User: An arginine, long and positively charged, stands beside a patch of small alanines at the binding site of my target, a ChlI/MoxR AAA lid domain-containing protein from a Phycisphaerales bacterium.

The target is: MKSLEPVVDGEEIVELQRRVDAVRIDQSLVDYILQLVTVTREHDDLLIGISPRGSIALSQAARATAVLADRDYCIPEDIVMNVLPVCAHRIISKSVMHSGDTMTTRRIMQQILETVPSPA

The starting 67-residue minibinder is: SKFSKEEKKSVLEEHLVLLIVALQFAKEEGKDGITIDEFIEFYKEFNGDPRIIELLRAALEELAAQQ

Predicted structure:
């Protein structure tokens, strides 16, 4: 048997999914995610930047983080804390193709996070 | 392989956000949940630390057995 019910019972999962769907993301935060996507796709040291699937995953991660913090809205920290965990494996640096080392991708992403201003 | 109850609980808590994201993708696809194998493949897509996969699978198997 390889089937998994969600980590909580079915009623708790449906309620959790409903709460995640209800989380509001202000337009400035949506724009911030899109700016991160653009910067990674145009970055000179990256071969492959954040994909559309990756940006959706980041948005959902931010909403999940808000729910777990008992909020129905996102704050900039919800996005920032999830960028590396969600996106670092989906980005390919030009040097990874040469060396196979993923630490360079994480350093590039951290630099991007330090230079792209998050909304206040 | 044998992991402590505390290790299993800790790894689930550390990956709860990603599990929720995987469930959201599955819901959009019309599914009523995900299998352990489906979540492990999702995990490999995003984080993929191979040292964690065996522990994460063991923790998910224990959780599923409680149902």
């Amino acid at each position: 048997m390889k089937s998994l019910e969600p980590v909580v019972d079915g009623e708790e999962i449906v309620e959790l999914q409903r709460r995640v769907d209800a989380v509001r993301i202000d337009q400035s935060l949506v724009d911030y995610i899109l700016q991160l996507v653009t910067v990674t796709r145009e970055h000179d040291d990256l071969l492959i930047g954040i994909s559309p699937r990756g940006s959706i995953a980041l948005s959902q991660a931010a909403r999940a983080t808000a729910v777990l913090a008992d909020r129905d809205y996102c704050i900039p920290e919800d996005i920032v804390m999830n960028v590396l965990p969600v996106c670092a494996h989906r980005i390919i640096s030009k040097s990874v193709m040469h060396s196979g080392d993923t630490m360079t991708t994480r350093r590039i992403m951290q630099q991007i996070l330090e230079t792209v201003p998050s909304p206040a | 392989s044998k992991f402590s109850k505390e290790e299993k609980k800790s790894v689930l808590e550390e990956h709860l956000v990603l599990l929720i994201v995987a469930l959201q993708f599955a819901k959009e696809e019309g599914k009523d949940g995900i299998t352990i194998d489906e979540f492990i493949e999702f995990y490999k897509e995003f984080n993929g630390d191979p040292r964690i996969i065996e522990l994460l699978r063991a923790a998910l198997e224990e959780l599923a057995a409680q149902q």

How do they meet?

Model: All structures and outcomes here are computed, and none is measured. The binder's first helix lies across target Ala57, Ala61 and Ala64, and both its first and second helices reach that arginine, target Arg53. Each mutant is compared with the reference, the best design so far. Residues are the binder's unless marked as the target's.

User: Take aspartate in place of Phe25, tryptophan in place of Ile36 and leucine in place of Asn47. Phe25, in the first helix, rests on target Arg53, Ile56 and Ala57; Ile36, in the second, meets target Leu4; loop residue Asn47 has a backbone hydrogen bond with target His89. Does this mutant gain or lose affinity?

Model: It loses a great deal of predicted affinity, and no reliable binding arrangement emerges. Putting a charge where a ring covers nonpolar surface is a plausible cause, but the three swaps cannot be separated.

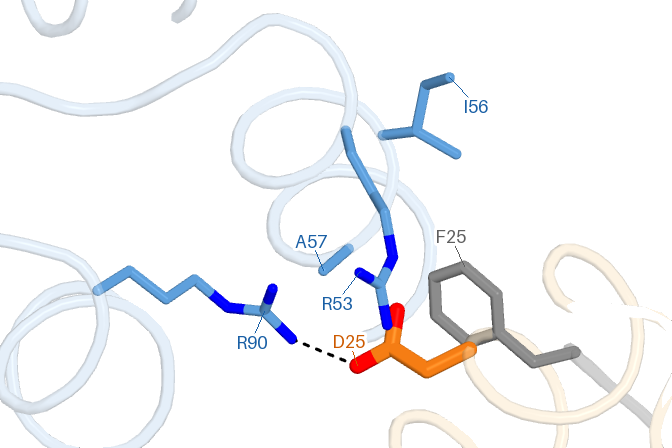
Aspartate (orange) in place of Phe25 (gray), with target Arg53, Ile56, Ala57 and Arg90 in blue. Throughout, dashed lines are the polar contacts of just the one model drawn; the description keeps to bonds found in a majority of the models.

User: Consider glutamate in place of Phe25, methionine in place of Lys27 and valine in place of Ala64. Lys27, just beyond Phe25, lies against target Gln17 and forms a salt bridge with target Asp21; Ala64, in the third helix, has no stable contact. Is affinity intact?

Model: No, predicted affinity drops sharply, and the binder's placement becomes uncertain. Giving up both the ring and the salt bridge may be responsible.

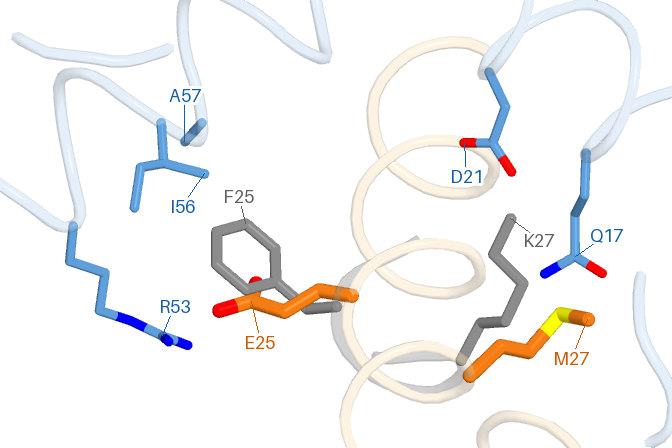
Glutamate in place of Phe25 and methionine in place of Lys27, overlaid on the reference pose, with target Gln17, Asp21 and Arg53.

User: Rate tyrosine in place of Gln67, the terminal residue, which grazes target Pro6 and Val8.

Model: Neutral, most likely, for predicted binding. The ring settles against target Pro6, while Phe46 loses its backbone hydrogen bond with target His89. The two may offset each other, and the swap is not kept.

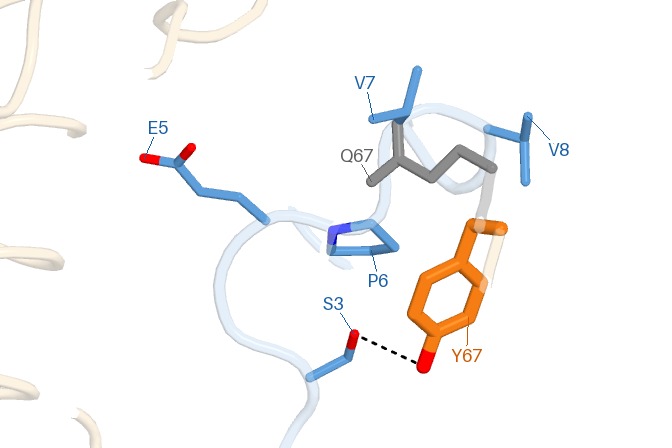
Tyrosine in place of Gln67, with target Pro6, Val7 and Val8.

User: Phe46, in the second helix, has that bond and also contacts target Ala57, Val86 and Arg90. Tell me whether isoleucine in place of Phe46 gains or loses affinity.

Model: It is predicted to lose affinity. Isoleucine only brushes target Val86, suggesting that being hydrophobic is not enough here without the ring's reach.

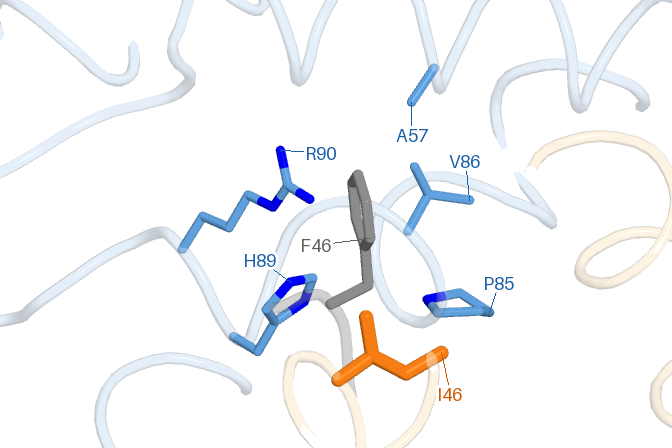
Isoleucine in place of Phe46, with target Ala57, Val86, His89 and Arg90.

User: Do arginine in place of Asp37, leucine in place of Lys44 and phenylalanine in place of Ala64 leave affinity intact? Lys44, in the second helix, skims target His89; the others lack lasting contacts.

Model: No, modelled affinity drops. The binder shifts, Phe64 grazes target Ile13, and neither Arg37 nor Leu44 holds a contact. That does not reveal which swap is at fault.

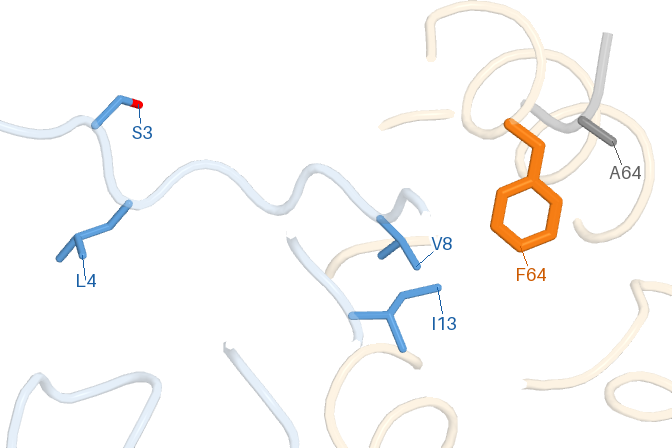
Phenylalanine in place of Ala64, with target Leu4, Val8 and Ile13.

User: Rate aspartate in place of Lys27, valine in place of Ile36 and arginine in place of Leu60. Lys27 pairs with target Asp21, Ile36 meets target Leu4, and Leu60, in the third helix, brushes target Val7.

Model: Very harmful, most likely, with no dependable complex predicted. Aspartate could turn attraction to target Asp21 into repulsion, though the other swaps may contribute.

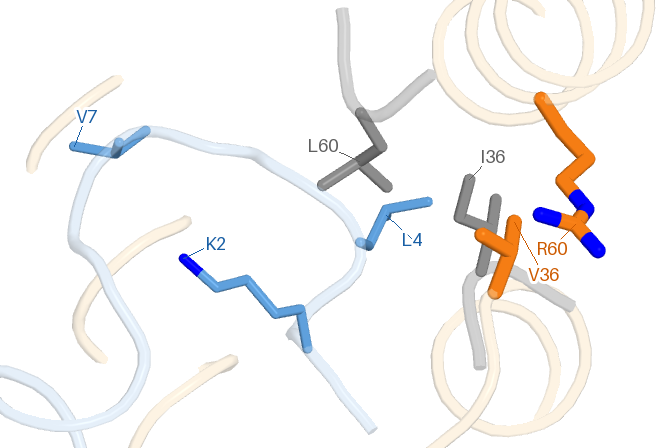
Valine in place of Ile36 and arginine in place of Leu60, with target Lys2, Leu4 and Val7.

User: Take isoleucine in place of Leu23, tyrosine in place of Glu45 and isoleucine in place of Leu60. Leu23 has a backbone hydrogen bond with target Gln17, Glu45 a salt bridge with target Arg53, and Leu60 its faint contact. Gain or loss?

Model: A large predicted loss, leaving the binding geometry unresolved. Tyrosine cannot supply the salt bridge, and isoleucine suits helices less than leucine does; either might matter.

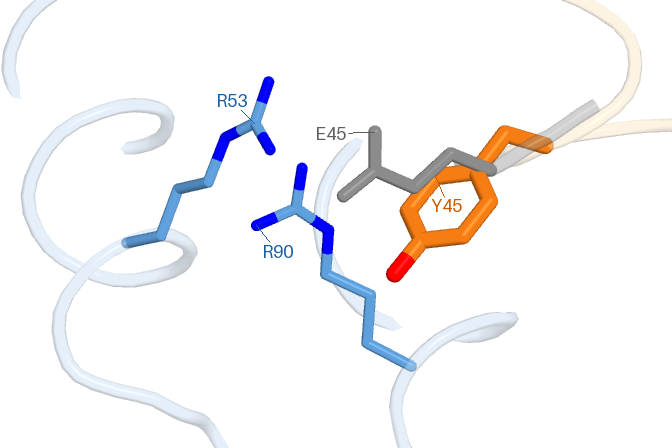
Tyrosine in place of Glu45, with target Arg53 and Arg90.

User: Do asparagine in place of His15, leucine in place of Phe39 and lysine in place of Gln67 leave affinity intact? His15 and Phe39, in the first and second helices, have no regular target partners; Gln67 grazes target Pro6 and Val8.

Model: No, predicted affinity actually increases, and this mutant becomes the reference with all three swaps. Lys67 lightly touches target Glu12 and Leu18 now meets target Val86, although Phe46 loses its hydrogen bond with target His89. Charge attraction or a subtle resettling of the helices could help, but no single swap can take the credit.

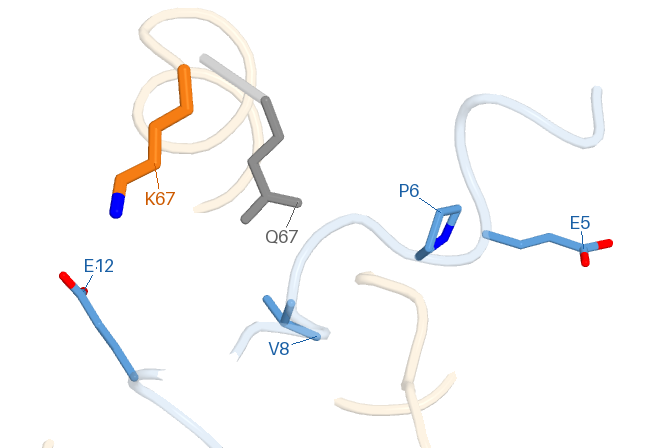
Lysine in place of Gln67, with target Pro6, Val8 and Glu12.

User: Rate tyrosine in place of Gln24, glutamate in place of Phe25 and glutamate in place of Ile36. Gln24 fits against target Gln17, Val20 and Gln60 and hydrogen-bonds to target Asp21. Phe25 now covers target Arg53 and Ala57, while Ile36 has no stable contact.

Model: Strongly harmful, most likely; the predictions cannot place the binder reliably. Every mutant with an acid at position 25 fares this way, though always alongside other swaps. Tyrosine may also crowd the space that Gln24 fills.

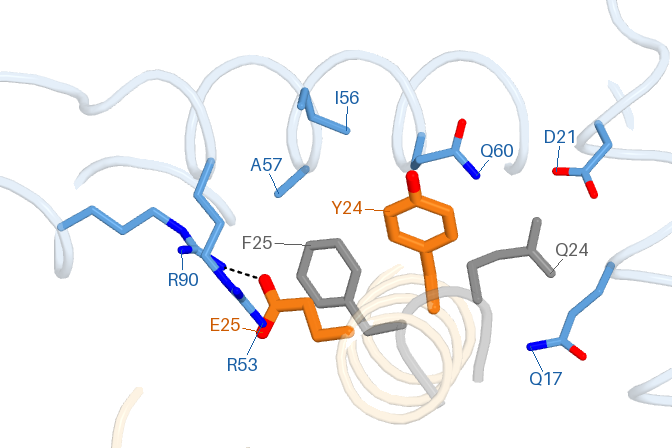
Tyrosine in place of Gln24 and glutamate in place of Phe25, with target Asp21, Arg53 and Gln60.

User: Ile20, in the first helix, nestles against target Leu16, Ala64 and Leu68. Does valine in place of Ile20 gain or lose affinity?

Model: It loses heavily in predicted affinity, with no trustworthy arrangement. Valine is just one carbon smaller, so this hydrophobic patch apparently needs to be filled closely.

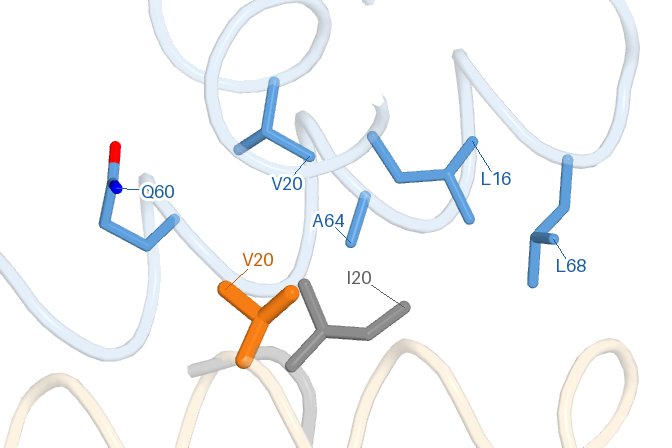
Valine in place of Ile20, with target Leu16, Ala64 and Leu68.

User: Consider methionine in place of Phe25, valine in place of Ile36 and serine in place of Phe46. Between them the rings cover target Arg53, Ala57 and Val86; Ile36 remains unengaged. Is affinity intact?

Model: No, computed affinity drops steeply. Met25 lies on target Arg53, Ile56 and Ala57, but Ser46 only skims target Pro85, Val86 and His89. New polar links form with target Gln60 and Arg53, while backbone hydrogen bonds with target Gln17 and Arg90 disappear. Given the earlier isoleucine result, losing the ring at 46 probably contributes.

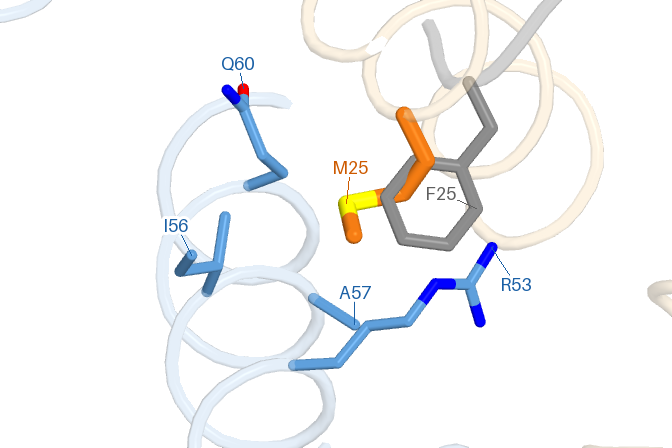
Methionine in place of Phe25, with target Arg53, Ile56 and Ala57.

User: Rate leucine in place of Ile20, the residue against target Leu16, Ala64 and Leu68.

Model: Very harmful to predicted binding, most likely. Leucine keeps the first two contacts but misses target Leu68, and Gln24 no longer rests on target Gln17 and Val20. Leucine and isoleucine are the same size, so shape seems to matter as well as volume.

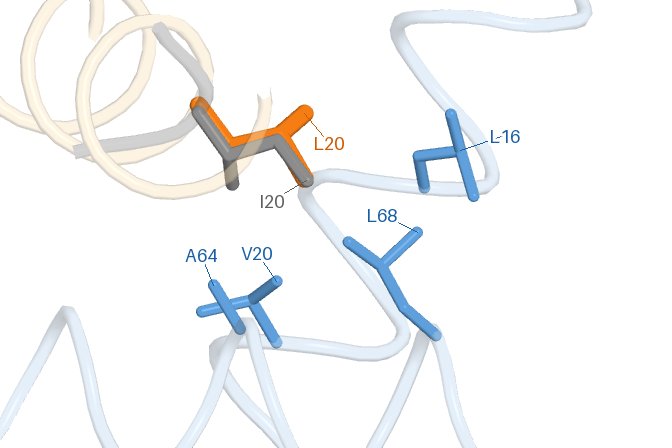
Leucine in place of Ile20, with target Leu16, Val20, Ala64 and Leu68.

User: Phe42, in the second helix, just reaches target Arg53. Tell me whether tyrosine in place of Phe42 gains or loses affinity.

Model: It gains predicted affinity, and the swap joins the reference. Tyr42 itself has no lasting target contact. However, Glu29 gains a salt bridge with target Arg53, Glu45 settles against the same arginine, and Phe46 recovers its hydrogen bond with target His89. The benefit looks indirect, perhaps through better positioning of neighbouring residues.

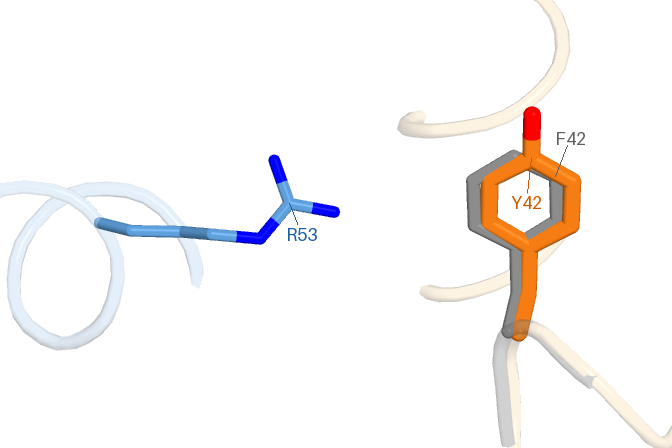
Tyrosine in place of Phe42, with target Arg53.

User: Do isoleucine in place of Val21, lysine in place of Gln24 and tyrosine in place of Phe46 leave affinity intact? Val21 sits on target Ala57, Gln60 and Ala61; Gln24 bonds to target Asp21; Phe46 meets target Ala57, Val86 and His89.

Model: No, expected affinity falls greatly, and no clear binding mode remains. Extra bulk over the alanines or altered hydrogen bonding at 24 could explain it, but neither is isolated.

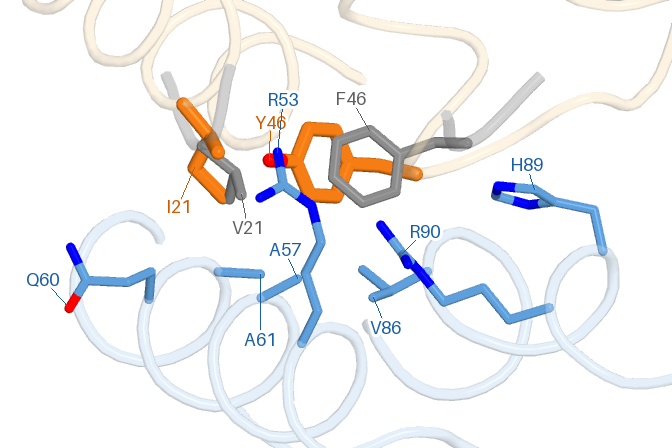
Tyrosine in place of Phe46 and isoleucine in place of Val21, with target Ala57, Ala61 and Val86.

User: Rate tryptophan in place of Val17, which rests on target Ala61 from the first helix.

Model: Severely harmful, most likely, with no convincing complex predicted. The double ring is probably too large for such a close approach between helices.

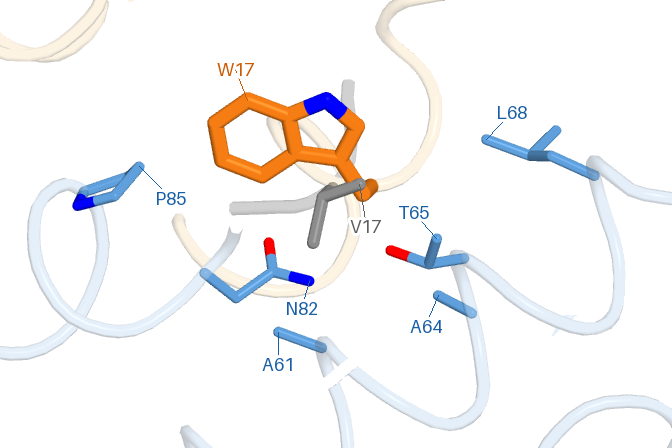
Tryptophan in place of Val17, with target Ala61, Thr65 and Asn82.

User: Take tyrosine in place of Phe46 alone, at its contacts with target Ala57, Val86 and His89. Does it gain or lose affinity?

Model: Neither; predicted affinity is about unchanged, and the reference keeps phenylalanine. Tyrosine preserves those contacts, though Asn47 slips off target His89. Either ring appears to serve, which points to positions 21 and 24 in the earlier triple mutant.

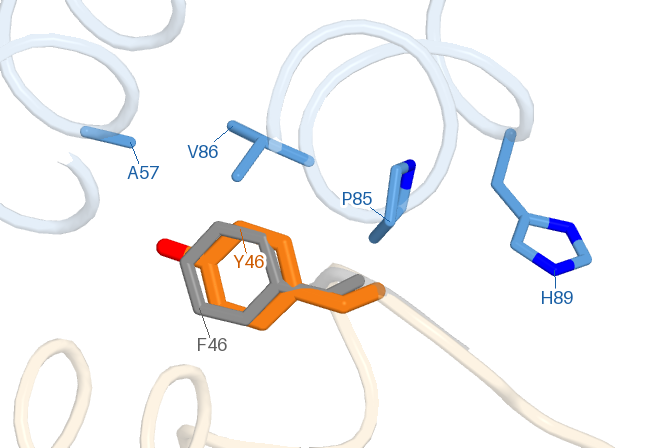
Tyrosine in place of Phe46, with target Ala57, Val86 and His89.

User: Lys27 lies along target Gln17 and pairs with target Asp21. Does tyrosine in place of Lys27 leave affinity intact?

Model: No, modelled affinity drops. Tyrosine moves onto target Ile13 and Val14, and Gln24 gains a hydrogen bond with target Gln60. These apparently fail to repay the loss of the salt bridge, Leu23's bond with target Gln17 and Lys67's contact with target Asp9.

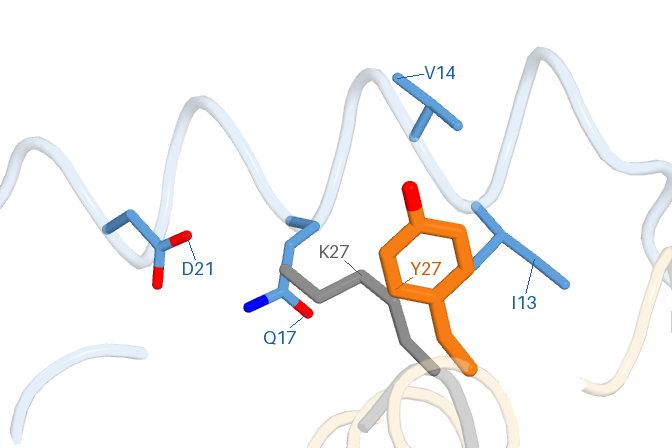
Tyrosine in place of Lys27, with target Ile13, Val14, Gln17 and Asp21.

User: Rate asparagine in place of Val17, the residue on target Ala61.

Model: Very harmful, most likely, and the predicted placement is unreliable. Asparagine is near valine in size, but burying its amide is probably costly. Together with the tryptophan result, this suggests the position needs something both small and nonpolar.

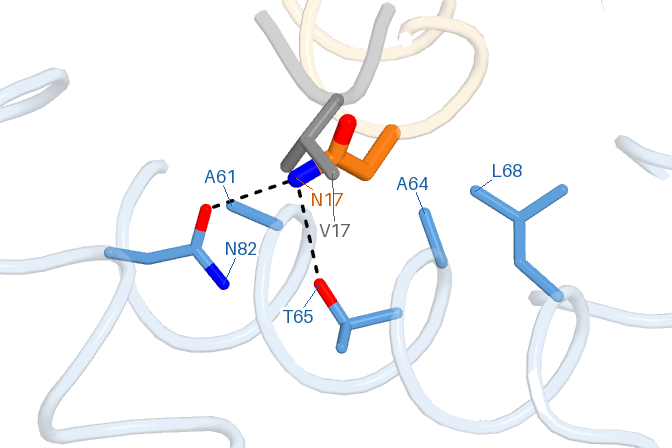
Asparagine in place of Val17, with target Ala61, Ala64 and Thr65.

User: Which design comes out best, and what does this target want?

Model: The best carries asparagine in place of His15, leucine in place of Phe39, tyrosine in place of Phe42 and lysine in place of Gln67. Its predicted binding is far better than the starting design's.

Its sequence is: SKFSKEEKKSVLEENLVLLIVALQFAKEEGKDGITIDELIEYYKEFNGDPRIIELLRAALEELAAQK

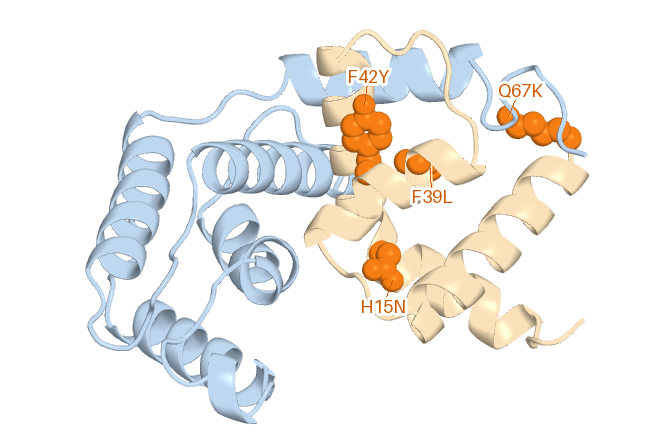
The final complex, with the target pale blue, the binder pale orange and side chains that differ from the start as orange spheres.

The predictions favor a closely fitted first helix: small, nonpolar Val17 on target Ala61, and Ile20 against target Leu16, Ala64 and Leu68. They also favor phenylalanine or tyrosine at 46, spanning target Ala57 and Val86, and positive Lys27 opposite target Asp21. Single swaps support each of these.

The case for compact Val21, hydrogen-bonding Gln24 and hydrophobic Phe25 rests on contacts and combined swaps, so it is less certain, as is the case for the acidic pair Glu29 and Glu45 around target Arg53.

The predictions disfavor bulk or polarity at 17, even conservative changes at 20, loss of the ring at 46 or the charge at 27, and probably acids at 25. The predicted gains come from positions with little or no direct target contact, with the central side chains left as they are.